Designing an antibody Fv against a STAS domain-containing protein

The target is a STAS domain-containing protein from Chloroflexota: MIVAALAIHHSRRMNMDLVQTSQMQGNVPVTVFHIQDRINLSNYKLMEDAAKQAYENGTRDLVIDLSKTDSLTSIGIRALVAIYKLLGTDGGKHLKLAGVIPPMREMFNVAGITGFIEIYDTVDEAVASF

The starting Fv, numbered sequentially along each chain: VH: QVQLQESGPGLVKPSETLSLTCTVSGFLVDDDIWHWVRQAPGKGLEWLGVILDEGRPRYNTPFTSRLTISVDTSKNQFSLKLSSVTAADTAVYYCARELYFYFDHWGQGTLVTVSS VL: EIVLTQSPDFQSVTPKEKVTITCRASQSIGNGLHWYQQKPDQSPKLLIKHGSNLHSGIPSRFSGSGSGTDFTLTINSLEAEDAATYYCQQSDLYTSTFGQGTKLEIK

Nothing here has been measured; all structures and effects on binding are a model's predictions.

Quick pass on VL L93D: it seems to hurt predicted binding. In the starting design, VL Leu93 in CDR-L3 lies against the target's Arg78, Val81, Ala82 and Lys85, and its backbone hydrogen bonds to Arg78. Aspartate only grazes Arg78 and Lys85. The neighbouring VL Asp92 gains a salt bridge to target Lys85, but this apparently cannot make up for the lost packing against the helix. The starting design remains the incumbent.

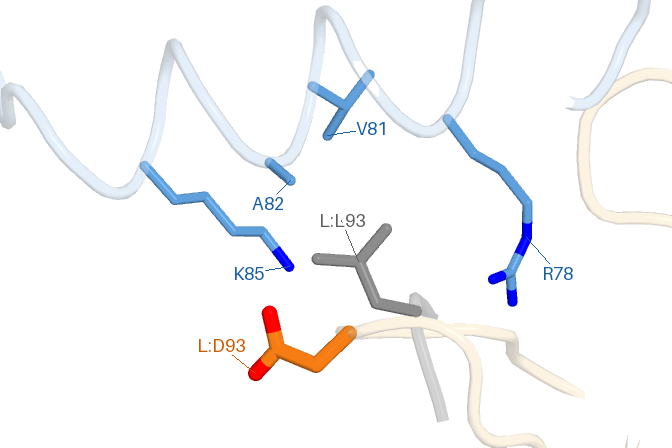
VL L93D with target Arg78, Val81, Ala82 and Lys85, showing the old side chain in gray, the new one in orange and target residues in blue. Here and below, any dashes link polar atoms that lie close in one sampled model; a bond that most other predictions lack is treated as absent in the text.

With VH E54L in place, the binder roughly matches the incumbent in predicted binding. VH Glu54 in CDR-H2 forms a salt bridge with target Lys45, which leucine gives up for contact with target Leu41. Exchanging a charge pair for a hydrophobic contact looks like an even trade, and the change is not kept.

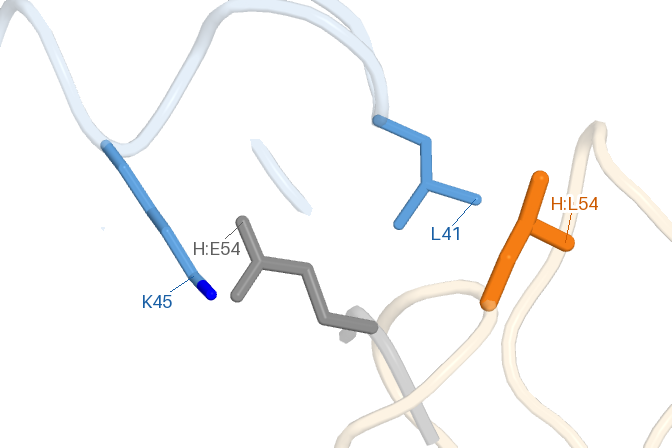
VH E54L with target Leu41 and Lys45.

Scored VH E54Q. Predicted verdict: neutral. Glutamine has much the same shape as glutamate without the charge. It loses the salt bridge to target Lys45 and finds no lasting contact in its place, while VH Asp53 stops packing against target Tyr44. This suggests that the salt bridge is worth little, as is common for charge pairs exposed to water. The incumbent stays.

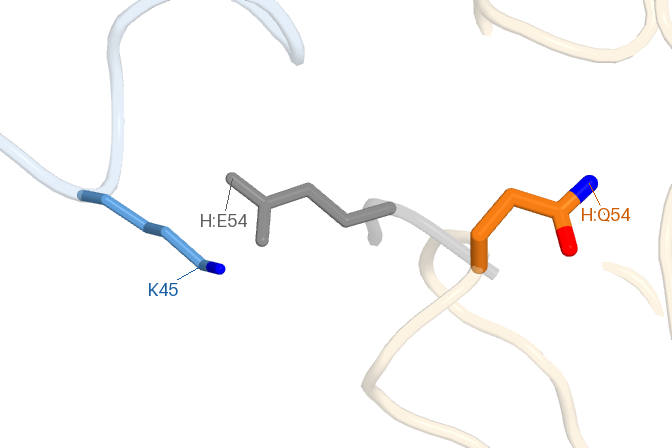
VH E54Q with target Lys45.

What VL G32L does, basically, is sharply reduce predicted binding. VL Gly32 in CDR-L1 has no stable contact with the target, and the mutant cannot be placed on the target with confidence, so contacts do not explain the result. The loop may need glycine's flexibility, or there may be no room for a bulky side chain. Glycine stays.

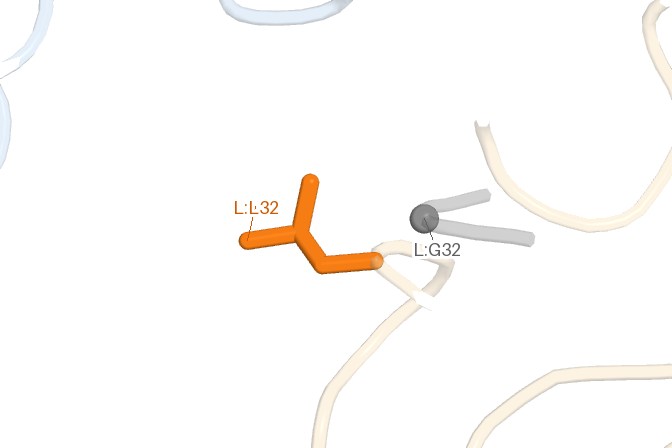
VL G32L, with no target residue near enough to draw.

Quick pass on VH Y100F, VL G30L and VL D92L together: they seem to help predicted binding. In CDR-H3, VH Phe100 keeps the tyrosine's backbone hydrogen bond to target Ser74 and its packing against Ser74, Ile77, Met107 and Ala111, and it also reaches Val110. In CDR-L1, VL Leu30 meets target Tyr84 and Phe116, where glycine had no regular partner. In CDR-L3, VL Leu92 rests against target Val81 and Lys85, whereas aspartate only brushed Arg78.

Other contacts shift too. VL Asn31, Ser91 and Tyr94 gain hydrogen bonds to the target, while VH Leu52 and VL Leu93 stop packing against target Arg78. All three changes bring more hydrophobic side chains to largely nonpolar surface, a plausible source of the gain, though this mutant cannot divide the credit among them. It becomes the incumbent.

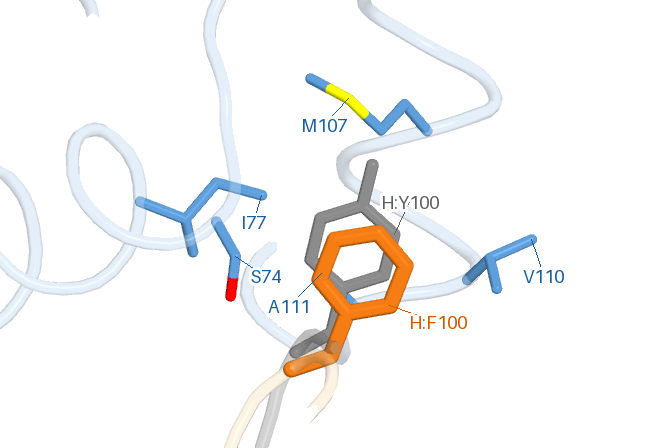
VH Y100F with target Ser74, Ile77, Met107, Val110 and Ala111.

With VL L93D in place on this new background, the binder is predicted to outperform the incumbent. VL Leu93 here packs only against target Ala82 and Lys85, with a backbone hydrogen bond to Arg78. Aspartate exchanges these for a salt bridge with Lys85.

The same change was unfavorable in the starting design, and the likely difference is its neighbour. There, it put a second negative charge beside VL Asp92 and removed more extensive packing. Now VL Leu92 supplies the hydrophobic contact, leaving position 93 free to pair with the lysine. The change is carried forward.

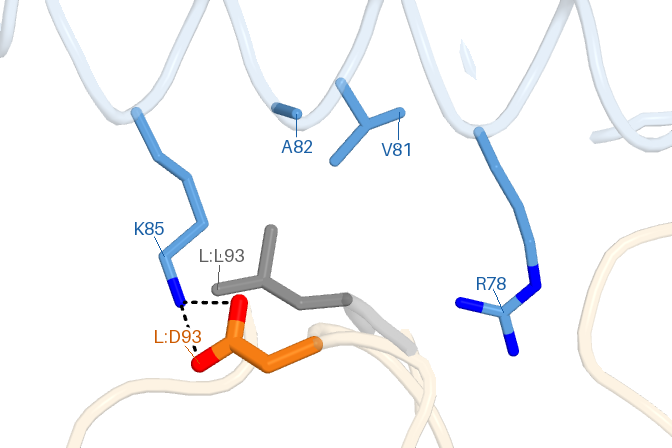
VL L93D with target Arg78, Val81, Ala82 and Lys85.

Scored VH E54S. Predicted verdict: gain. In the incumbent, VH Glu54 no longer holds a steady contact, whereas serine sits against target Leu41. VH Asp31 in CDR-H1 also gains packing against target Asn40 and Leu41 and a hydrogen bond to the Leu41 backbone. Hydrogen bonds from VH Asp53 to target Tyr44 and from VL Tyr94 to target Glu48 are lost.

Touching Leu41 is probably not the whole explanation, since leucine at this position did so without benefit. A small side chain may let CDR-H1 settle against the target loop, although leucine and glutamine were tried on a different background. This mutant becomes the incumbent.

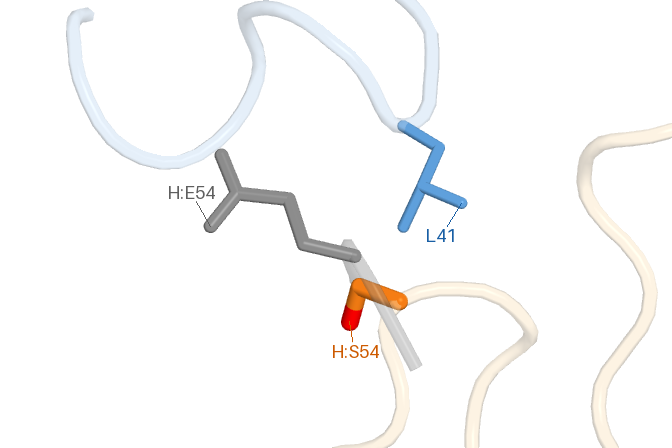
VH E54S with target Leu41.

What VH F101H does, basically, is greatly reduce predicted binding. VH Phe101 in CDR-H3 lies across the target's Ile77, Arg78 and Val81. With histidine, the model finds no reliable binding arrangement, so there are no new contacts to compare. A smaller, more polar ring is presumably a poor match for this hydrophobic stretch of helix. The change is dropped.

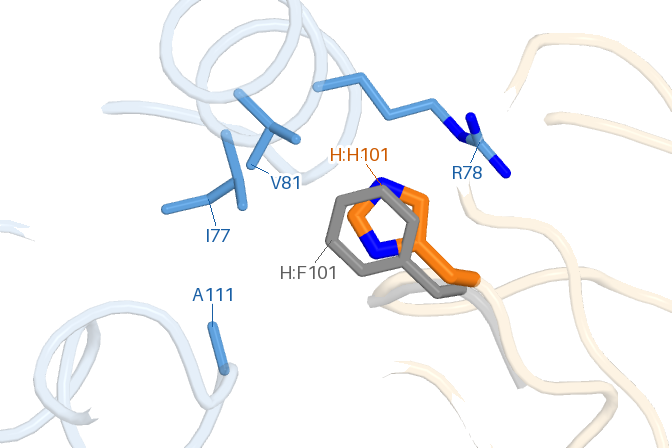
VH F101H laid onto the earlier design's pose, with target Ile77, Arg78, Val81 and Ala111.

Quick pass on VH D32N: it seems to hurt binding in the model. Neither aspartate nor asparagine at this CDR-H1 position makes lasting contact with the target. However, the adjacent VH Asp31 loses its hold on target Asn40 and Leu41, while VL Tyr94 regains its hydrogen bond to target Glu48. The effect appears indirect, perhaps because VH Asp32 helps shape its own loop. The incumbent stands.

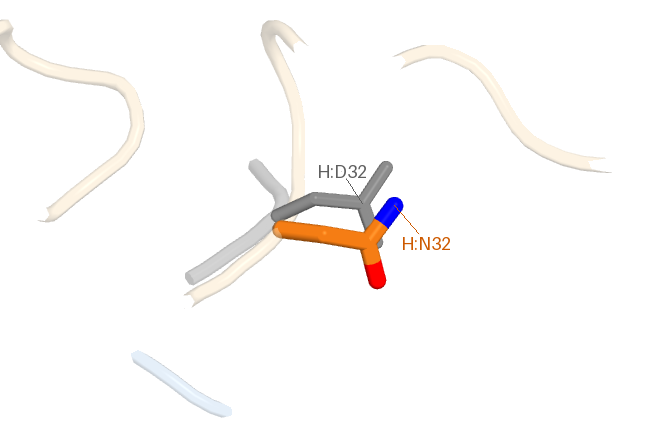
VH D32N, with no target residue near enough to draw.

With VH F101H, VL I29V and VL T95P in place, the binder is predicted to underperform the incumbent by a wide margin. VH His101 keeps contact with target Arg78 but loses the phenylalanine's contacts with Ile77 and Val81, and VH Asp31 lets go of target Asn40 and Leu41. VL positions 29 in CDR-L1 and 95 in CDR-L3 have no stable target contact before or after. VH F101H caused a large drop alone and could account for this one, leaving the effect of the VL changes unknown. None is kept.

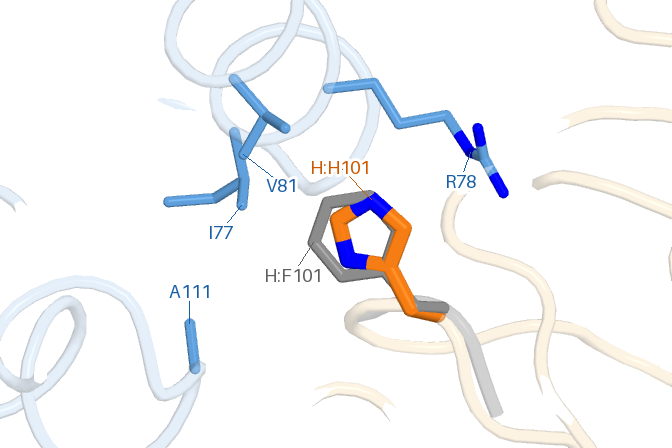
VH F101H with target Ile77, Arg78, Val81 and Ala111.

Scored VL L30N. Predicted verdict: a large loss. VL Leu30 touches both target Tyr84 and Phe116, but asparagine retains only Phe116. Across the interface, VH Asp31 again loses target Asn40 and Leu41. Asparagine is close to leucine in size, so its polar amide is the likely problem beside these aromatic rings. This supports a role for VL Leu30 in the earlier triple mutant's gain, and leucine stays.

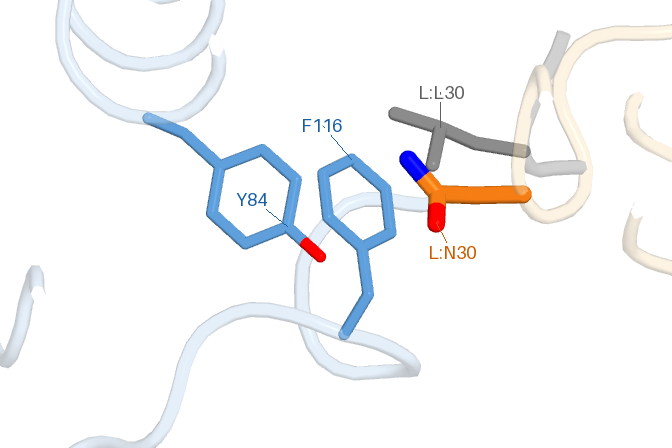
VL L30N with target Tyr84 and Phe116.

What VH D30G does, basically, is reduce predicted binding. VH Asp30 in CDR-H1 has no persistent target contact in the incumbent, and glycine only skims target Leu41. The cost seems to fall next door, where VH Asp31 loses its packing against target Asn40 and Leu41 and its hydrogen bond to the Leu41 backbone. Glycine may leave the loop too flexible to hold that arrangement. The change is not adopted.

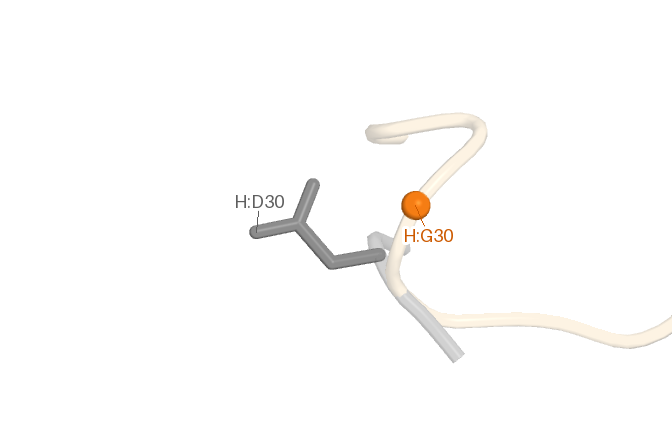
VH D30G, with no target residue near enough to draw.

Quick pass on VH D30G, VL N53T and VL T95P together: they seem to hurt predicted binding. The Fv takes a different pose, in which the backbone of VH Gly30 hydrogen bonds to target Lys45, a contact the aspartate lacked. VL positions 53 in CDR-L2 and 95 in CDR-L3 make no consistent target contact with either old or new residues. VH D30G was already unfavorable alone, and the contacts do not show what the other changes contribute or why the pose shifts. The incumbent is retained.

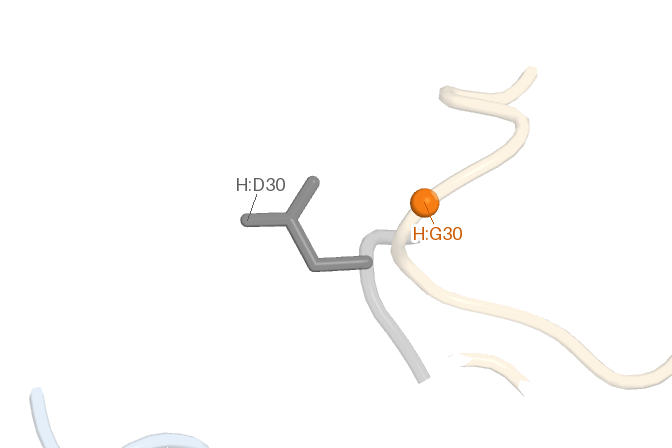
VH D30G with the old binder laid onto the new pose, and no target residue near enough to draw.

With VH D31E, VH F101Q and VL Y94L in place, the binder falls far short of the incumbent in predicted binding. VH Asp31 packs against target Asn40, Leu41 and Thr73 and hydrogen bonds to Thr73 and the Leu41 backbone. The longer glutamate merely grazes Leu41, and VH Ser54 loses that residue too. VH Gln101, like histidine, keeps target Arg78 but gives up Ile77 and Val81. VL Leu94 in CDR-L3 packs against target Arg78 as tyrosine did. The contacts point toward the VH changes, but neither is tested alone. All three are discarded.

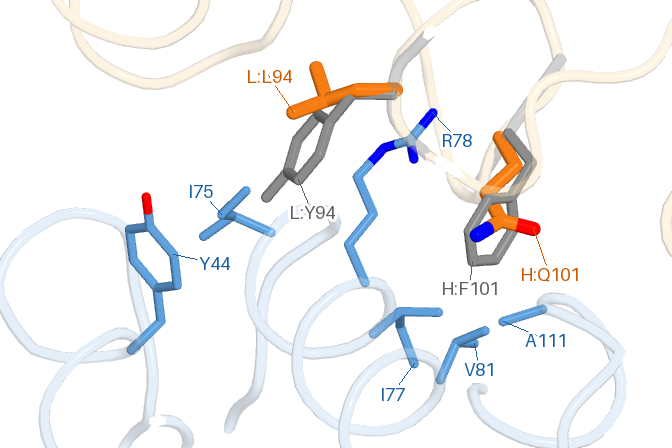
VH F101Q and VL Y94L with target Tyr44, Ile75, Ile77, Arg78, Val81 and Ala111.

The best design overall carries VH E54S and Y100F with VL G30L, D92L and L93D. It is predicted to bind far better than the starting Fv, and its interface is modelled with confidence.

Its sequence: VH: QVQLQESGPGLVKPSETLSLTCTVSGFLVDDDIWHWVRQAPGKGLEWLGVILDSGRPRYNTPFTSRLTISVDTSKNQFSLKLSSVTAADTAVYYCARELFFYFDHWGQGTLVTVSS VL: EIVLTQSPDFQSVTPKEKVTITCRASQSILNGLHWYQQKPDQSPKLLIKHGSNLHSGIPSRFSGSGSGTDFTLTINSLEAEDAATYYCQQSLDYTSTFGQGTKLEIK

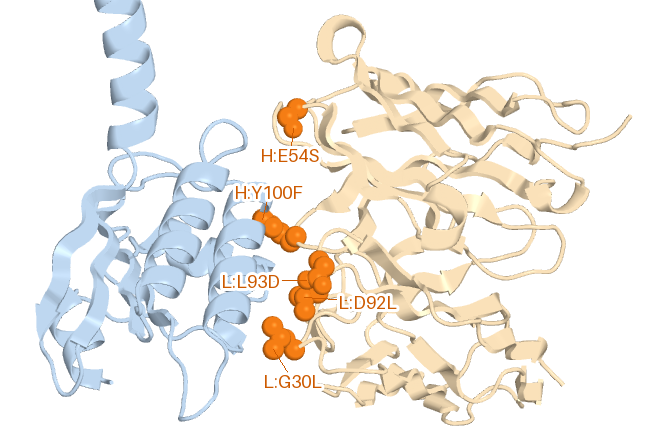
The final complex, with the target in pale blue, the binder in pale orange and side chains that differ from the start as orange spheres.

The predictions favor a binder that covers this target's helices with hydrophobic side chains. VH Phe100 sits against target Ile77, Met107, Val110 and Ala111, VH Phe101 against Ile77, Arg78 and Val81, and VL Leu30 against Tyr84 and the loop residue Phe116. The target's nearby basic residues take acidic partners: Arg78 pairs with VH Glu98 and also hydrogen bonds to CDR-L3, while Lys85 pairs with VL Asp93 when VL Leu92 is alongside. At target Asn40, Leu41 and Thr73, short polar residues are favored, namely VH Asp31 and Ser54, with VH Asp30 and Asp32 apparently supporting CDR-H1.

The predictions argue against polar replacements at VH 101 or VL 30, bulk at VL 32, adjacent aspartates at VL 92 and 93, and disturbing the CDR-H1 aspartates, even those that do not touch the target.